User: What surface of the target does this nanobody cover? The target is a bacterial mRNA interferase toxin of the RelE/StbE family, from a type II toxin-antitoxin system.

Target sequence: MREVVTISSFKKDYKRLKRSGHYVMEELKNVVEQLANDEPLPEKYCDHALAGNLRNYRECHFKPDWLLVYQLQPNELVLVRTGSHSELF

Starting nanobody sequence: EVQLVESGGGLVQAGGSLRLSCAASGFTFPSYNMYWYRQAPGKQRVVVASIYSSGSTYYSNSVKGRFTISRDNAKNTVYLQMNSLKPEDTAVYYCARWEFGEDGGVVHWGQGTQVTVSS

Predicted starting complex, target first:
């Protein structure tokens, strides 16, 4: 099991999304639990590695305008960003 | 206070069966995904079975086909039926529940129950 670690950018994103009330935060929680336990994600989340200078990061999609950017490290799952594609890139 | 109390461990011969139980209290049990982990001597804790609030399940490759996780939301209890036990299944088994927020994840563990499989 990987330890789940958040960084300041994710904390800000998480608070923003939670305060808006428009996001089902339980879905984020469930995906984070699956990733931490190295369980395969359902195909609908379109989990994939990012390209170019971001190739050490992965993303998965809850909605067209809601995604999670994360990194798999030895023994850690690092949550980097969450939000719309335009906000994060 | 979140409490998870495992029971049902013991000594069993290879090929035998055990059923583990985990009594949960202090939280809205039906809303949480529940997990069984195990820790062999000198090794890290690893997930062996998961049961989601939806009822969907997942098993590690080492136990798939031999172990069955189930839950009874009326009794706030999760179970692990362990069949065809092998010496390599010898470990302390932990029931667990996750909590997640802006500061990361916190796993709530039970105290564990020992399973020892003799050849």
């Amino acid at each position: 099991m990987r330890e789940v670690v958040t960084i300041s950018s994710f904390k800000k994103d998480y608070k923003r999304l939670k305060r808006s009330g428009h996001y089902v935060m339980e879905e984020l929680k469930n995906v984070v639990e699956q990733l931490a336990n190295d369980e395969p994600l359902p195909e609908k989340y379109c989990d994939h590695a990012l390209a170019g200078n971001l190739r050490n990061y992965r993303e998965c999609h809850f909605k067209p305008d809601w995604l999670l950017v994360y990194q798999l490290q030895p023994n850690e799952l690092v949550l980097v960003r969450t939000g719309s594609h335009s906000e994060l890139f | 206070e979140v409490q998870l109390v495992e029971s049902g461990g013991g000594l069993v011969q290879a090929g035998g069966s055990l059923r583990l139980s985990c009594a949960a209290s202090g939280f809205t049990f039906p809303s949480y995904n529940m997990y069984w982990y195990r820790q062999a001597p000198g090794k890290q804790r690893v997930v062996v079975a998961s049961i989601y609030s939806s009822g969907s399940t997942y098993y590690s490759n080492s136990v798939k086909g031999r172990f069955t996780i189930s839950r009874d939301n009326a009794k706030n209890t999760v179970y692990l039926q362990m069949n065809s036990l092998k010496p390599e299944d010898t470990a302390v088994y932990y029931c667990a529940r996750w909590e997640f927020g802006e500061d990361g994840g916190v796993v709530h563990w039970g105290q564990g129950t020992q399973v020892t499989v003799s050849s």

Reply: It covers the toxin's N-terminal strand, the neighboring helical surfaces and a loop at E39. Target residues V4, Y14, L28 and V32 form a hydrophobic patch, with K11 and K15 along one stretch of helix and the polar E33 and N37 along another. The nanobody's CDR3 lies over the patch and those lysines, CDR1 meets E33, and CDR2 reaches E39. Numbering is sequential along each chain and follows no antibody scheme.

Every structure and effect on binding here is computed, not measured in an experiment.

User: What does Y58R do in the binder's CDR2?

Reply: The design ranks lower than the start. Tyrosine rests against target E39 and P40, whereas arginine forms a salt bridge with E39 and leaves P40. Binder Y52 also loses its packing against target Q34. The new charge pair apparently does not repay the lost packing, and the start remains the current lead.

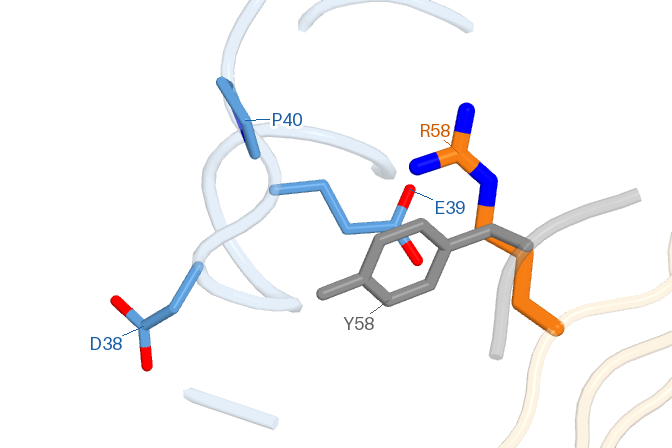
Y58R beside target D38, E39 and P40, with the old side chain in gray, the new one in orange and target residues in blue. These views use one predicted model apiece and draw its polar contacts as dashes; the description keeps to bonds found in a majority of the models.

User: And F100L, in CDR3?

Reply: Predicted affinity increases, making this the current lead. Phenylalanine contacts target V4, F10, Y14, L28, K29, V32 and L79, and leucine keeps Y14, L28, K29 and V32. Nearby, binder Y35 takes over from Y37 in hydrogen bonding to target N37 and gains contact with M1. A smaller, more flexible hydrophobic side chain may let the surrounding interface settle more comfortably, even though it reaches less of the patch.

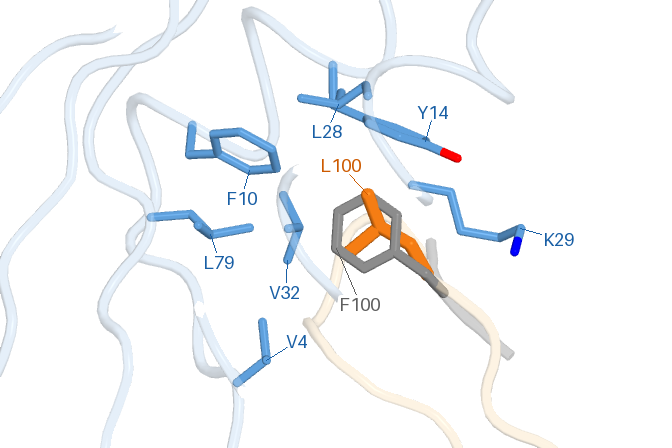
F100L among target V4, F10, Y14, L28, K29, V32 and L79.

User: With L100 carried forward, how do D103H and G104M fare in CDR3?

Reply: They rank far lower than the current lead. Aspartate's salt bridge to target K11 disappears, and histidine finds no lasting partner. G104 only grazes the target strand at V4 to T6, but methionine lies against Y14 and V32 in a shifted pose. Binder L100 uses that patch in the lead, so competition for it is plausible, though the lost charge pair could matter as much.

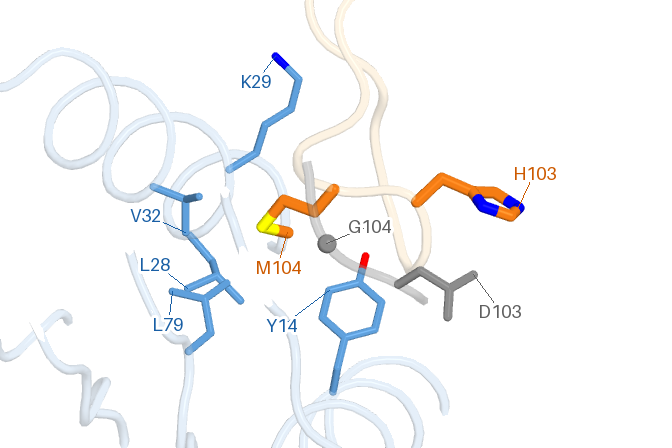
G104M and D103H near target Y14, L28, K29 and V32, with the old binder laid onto the new pose.

User: What about Y35H in CDR1 with Y52T in CDR2?

Reply: This is expected to be a much weaker binder. Y35 touches target M1 and hydrogen bonds to E33 and N37, while histidine keeps only the E33 bond. Y52 also bonds to target N37 in the current lead, and threonine makes no stable contact. The shorter side chains probably cannot reach as far across this polar surface.

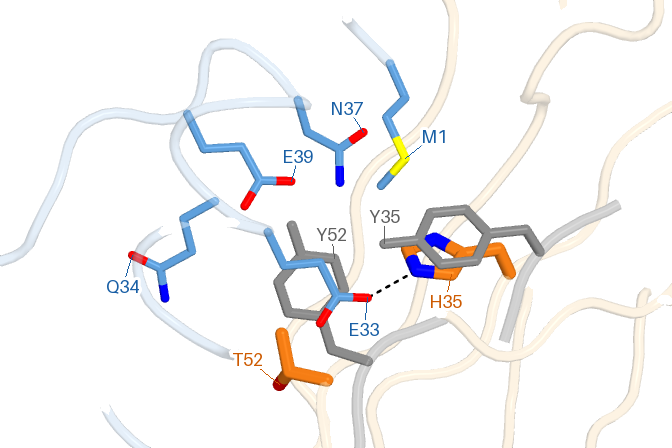
Y35H and Y52T with target M1, E33, Q34, N37 and E39.

User: Suppose CDR3 takes W98Y, G101Y and E102D together.

Reply: Predicted affinity decreases. W98 spans target M1, V4, K29, V32 and E33, and tyrosine covers just M1 and E33. Position 101 still only brushes target Y14, and D102 preserves glutamate's contacts, including the salt bridge to K15. Elsewhere, binder D103 loses its salt bridge to target K11, and binder G105 its backbone hydrogen bond to V4. Both the smaller ring and a disturbed loop may contribute.

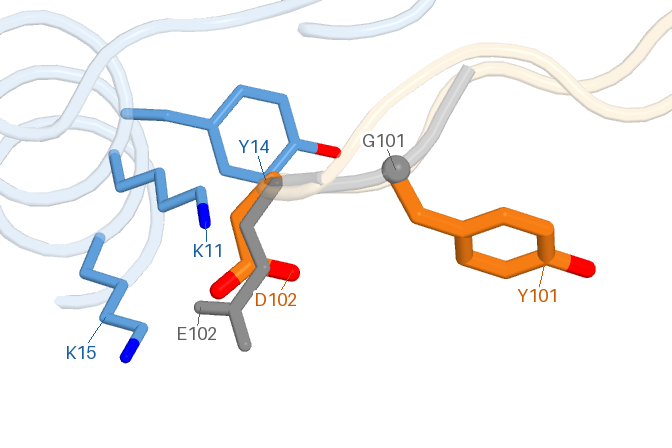
E102D and G101Y beside target K11, Y14 and K15.

User: What happens with W98N alone?

Reply: The design ranks far lower. Tryptophan's broad face links the target's N-terminus to the helix bearing V32 and E33, and with asparagine the nanobody has no reliable predicted placement. New contacts therefore cannot be described, but this single mutation suggests that a small polar group is a poor substitute for the large ring.

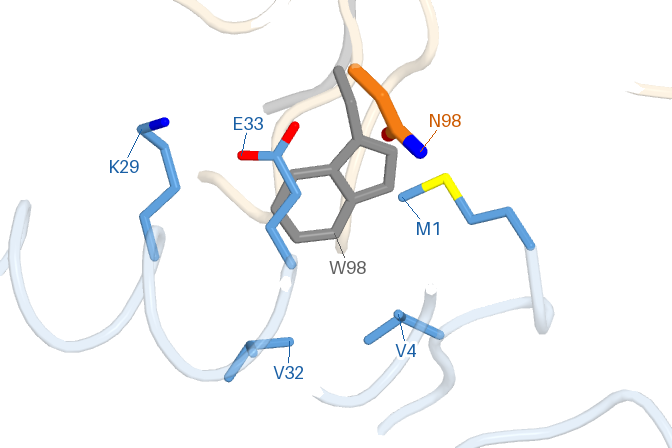
W98N laid onto the earlier design's pose, with target M1, V4, K29, V32 and E33.

User: How about S31T, Y58M and E99L, one in each CDR?

Reply: Predicted affinity decreases sharply. In the current lead, Y58 lies against target E39, while S31 and E99 only skim E26 and K29, respectively. The variant's binding geometry is uncertain, and those modest original contacts do not explain so large a drop.

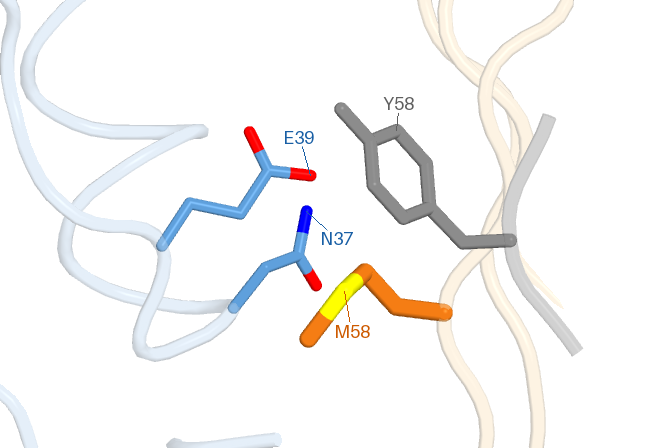
Y58M near target N37 and E39.

User: What if Y58R is paired with G104I?

Reply: The pair ranks far below the current lead. R58 again replaces packing on target E39 with a salt bridge. Isoleucine, where glycine sat lightly beside the strand, contacts target F10, L28, K29 and V32, and the nanobody shifts. As with methionine, a bulky residue at 104 ends up on the hydrophobic patch, which may pull CDR3 out of a more favorable arrangement.

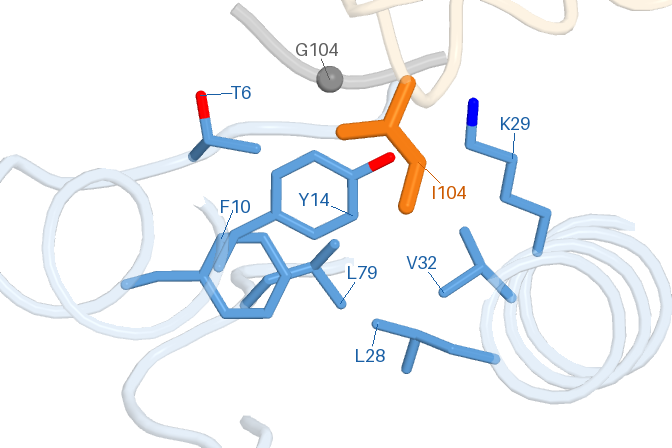
G104I near target F10, L28, K29 and V32, with the old binder laid onto the new pose.

User: What comes of N33L in CDR1 with E102Y and G105D in CDR3?

Reply: A much weaker binder is expected, and its position on the target is unresolved. In the lead, N33 hydrogen bonds to target E33, E102 pairs with K15, and G105 bonds backbone to backbone with V4. Leucine cannot make that side-chain hydrogen bond, tyrosine lacks the charge, and aspartate may restrict the loop. Their separate effects are unknown.

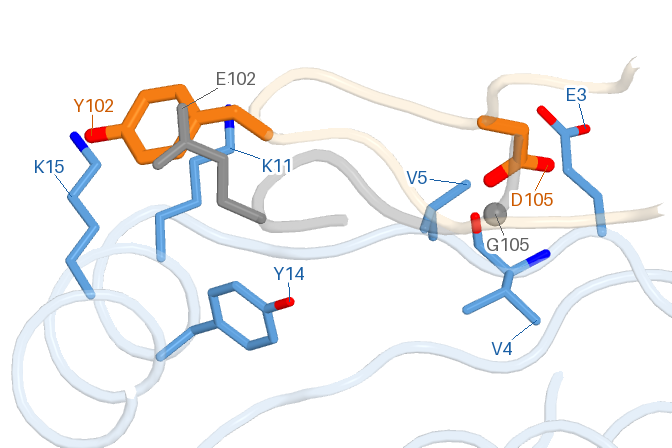
E102Y and G105D laid onto the earlier design's pose, near target V4, K11, Y14 and K15.

User: And N33S with Y35L, both in CDR1?

Reply: This design also ranks far lower. Serine keeps the hydrogen bond to target E33 but loses asparagine's packing there. Leucine gives up tyrosine's bonds to target E33 and N37 and hardly reaches M1. Binder S31 and Y52 pick up contacts, apparently without making up the difference. Together with the Y35H design, this suggests that tyrosine's reach and hydroxyl matter, although neither design isolates position 35.

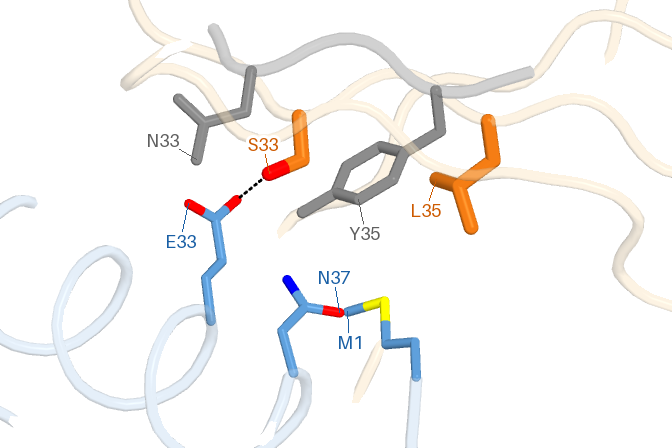
Y35L and N33S facing target M1, E33 and N37.

User: How does CDR3 respond to E99D and G104Y?

Reply: There is a large decrease in predicted affinity, and no dependable bound arrangement emerges. Both original residues make only glancing contact, E99 with target K29 and G104 with the strand. Glycine may be valuable for its small size or backbone freedom, but E99D could share the blame.

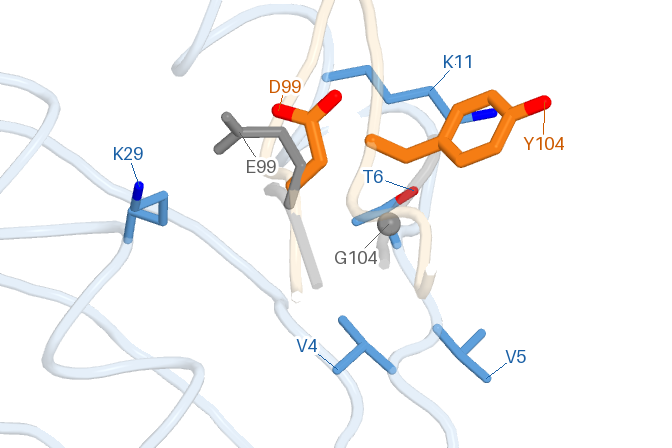
G104Y and E99D with target V4, V5, T6, K11 and K29.

User: What do Y58M, W98I and E102L do?

Reply: They rank far lower. Methionine keeps contact with target E39 and adds P40. L102 loses the salt bridge to target K15 but retains the backbone bond to T6 and the packing against Y14 and K15. Isoleucine at 98 loses target V4, K29 and V32. Given the W98N result, removing tryptophan is a likely contributor.

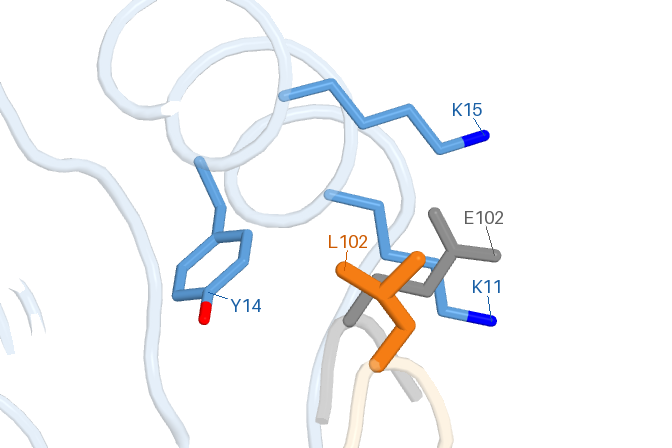
E102L beside target K11, Y14 and K15.

User: What about N33D, E102V and D103L?

Reply: The result is expected to be a much weaker binder, with no trustworthy placement on the toxin. The mutations remove the acidic partners of target K15 and K11. They also put a negative charge where binder N33 meets target E33, which could cause repulsion. Either effect is plausible, but this design cannot separate them.

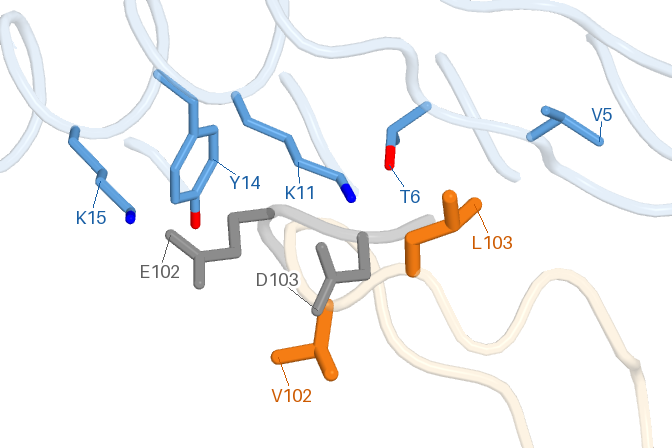
E102V and D103L near target T6, K11, Y14 and K15.

User: And Y58R combined with G105D?

Reply: Predicted affinity decreases greatly. Where tyrosine rests on target E39, arginine here lies against N37 and E39 without a salt bridge. D105 loses glycine's backbone hydrogen bond to target V4 and only grazes V4 and T6. A side chain at 105 may keep the loop from lying close along the strand.

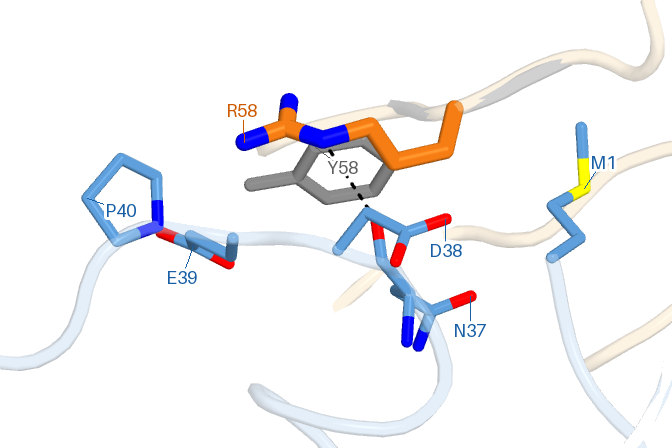
Y58R near target N37, D38, E39 and P40, with the old binder laid onto the new pose.

User: How do S31R, Y58R and G101T fare together?

Reply: The design ranks higher and becomes the current lead, keeping all three alongside L100. In CDR1, serine scarcely reaches target E26, while the longer, positive arginine packs against it and forms a salt bridge. R58 pairs with target E39, and T101 lightly touches T6 as well as the Y14 that glycine brushed. Since Y58R alone ranks lower in the starting design, the E26 pairing is an appealing explanation, but no design isolates it.

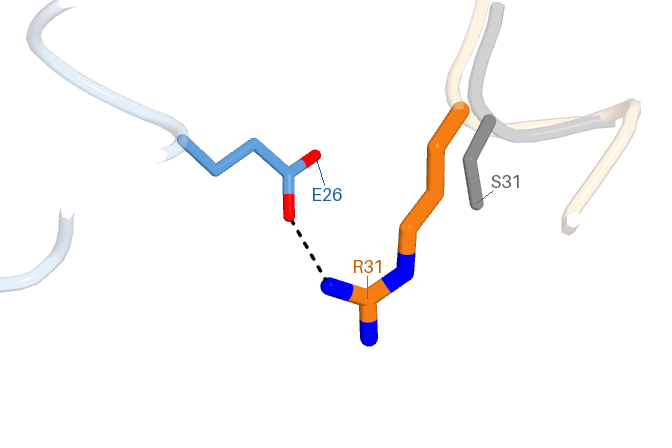
S31R beside target E26.

User: From there, what does L100Y do?

Reply: It ranks far lower. Leucine fits against target Y14, L28, K29 and V32, whereas the tyrosine variant cannot be placed with confidence. Phenylalanine is accommodated here in the start, though it ranks below leucine. Ring bulk may therefore be part of the cost, with a further penalty for burying a hydroxyl in a hydrophobic patch.

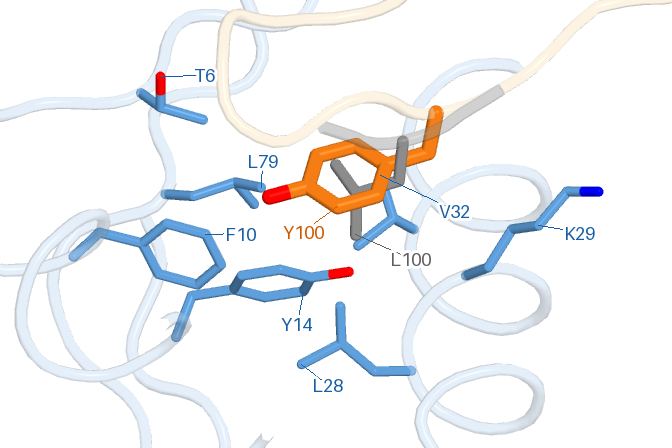
L100Y among target F10, Y14, L28, K29, V32 and L79.

User: What about E102V with V107L in CDR3?

Reply: This is expected to be a stronger binder, and both mutations join the current lead. Valine gives up the salt bridge to target K15, keeps the backbone bond to T6 and the packing against Y14 and K15, and adds packing against K11. Lysines have long hydrocarbon stems, so a nonpolar neighbor can suit them. L107 just reaches target M1, where valine has no consistent contact. Either mutation could supply the gain.

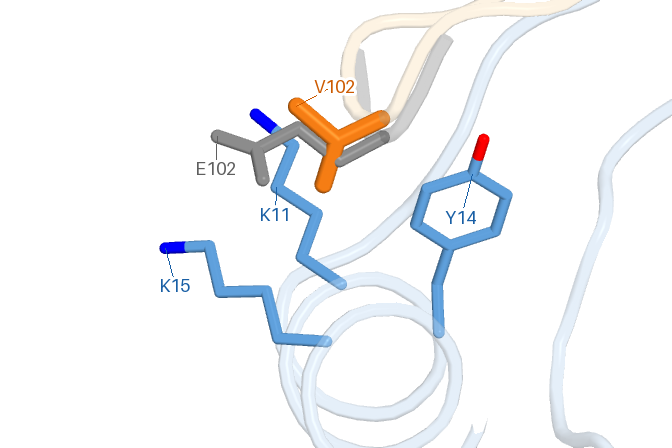
E102V against target K11, Y14 and K15.

User: Which design ranks highest overall?

Reply: The one carrying S31R, Y58R, F100L, G101T, E102V and V107L. It ranks far higher than the start, and its interface is predicted with confidence.

Its sequence: EVQLVESGGGLVQAGGSLRLSCAASGFTFPRYNMYWYRQAPGKQRVVVASIYSSGSTRYSNSVKGRFTISRDNAKNTVYLQMNSLKPEDTAVYYCARWELTVDGGVLHWGQGTQVTVSS

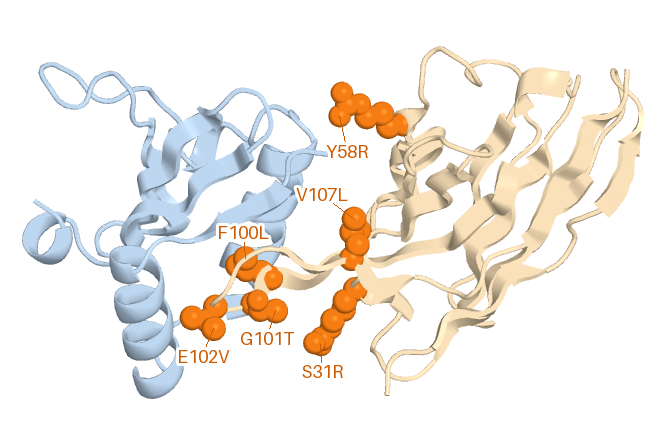
The whole final complex, with the target in pale blue, the binder in pale orange and side chains that differ from the start as orange spheres.

User: So what does this target want from a binder?

Reply: The predictions favor a hydrophobic center in CDR3, with a broad tryptophan at 98 spanning target M1, V4 and V32, and leucine in preference to an aromatic ring at 100. They favor a loop lying close to the target strand, with glycines at 104 and 105 and backbone bonds from binder 102 and 105 to target T6 and V4. Position 102 can be nonpolar, while D103 supplies an acidic partner for target K11.

Around that center, the top design uses N33, Y35 and Y52 to hydrogen bond with target E33 and N37. Its arginines at 31 and 58 meet target E26 and E39, though they rank higher only as part of a combination.

The clearest things to avoid are a small polar residue at 98 and tyrosine at 100. Combined mutations also argue against bulk at 104, aspartate at 105 and shorter side chains at 35. An added contact or salt bridge does not by itself raise predicted affinity, especially when it comes with a displaced CDR3.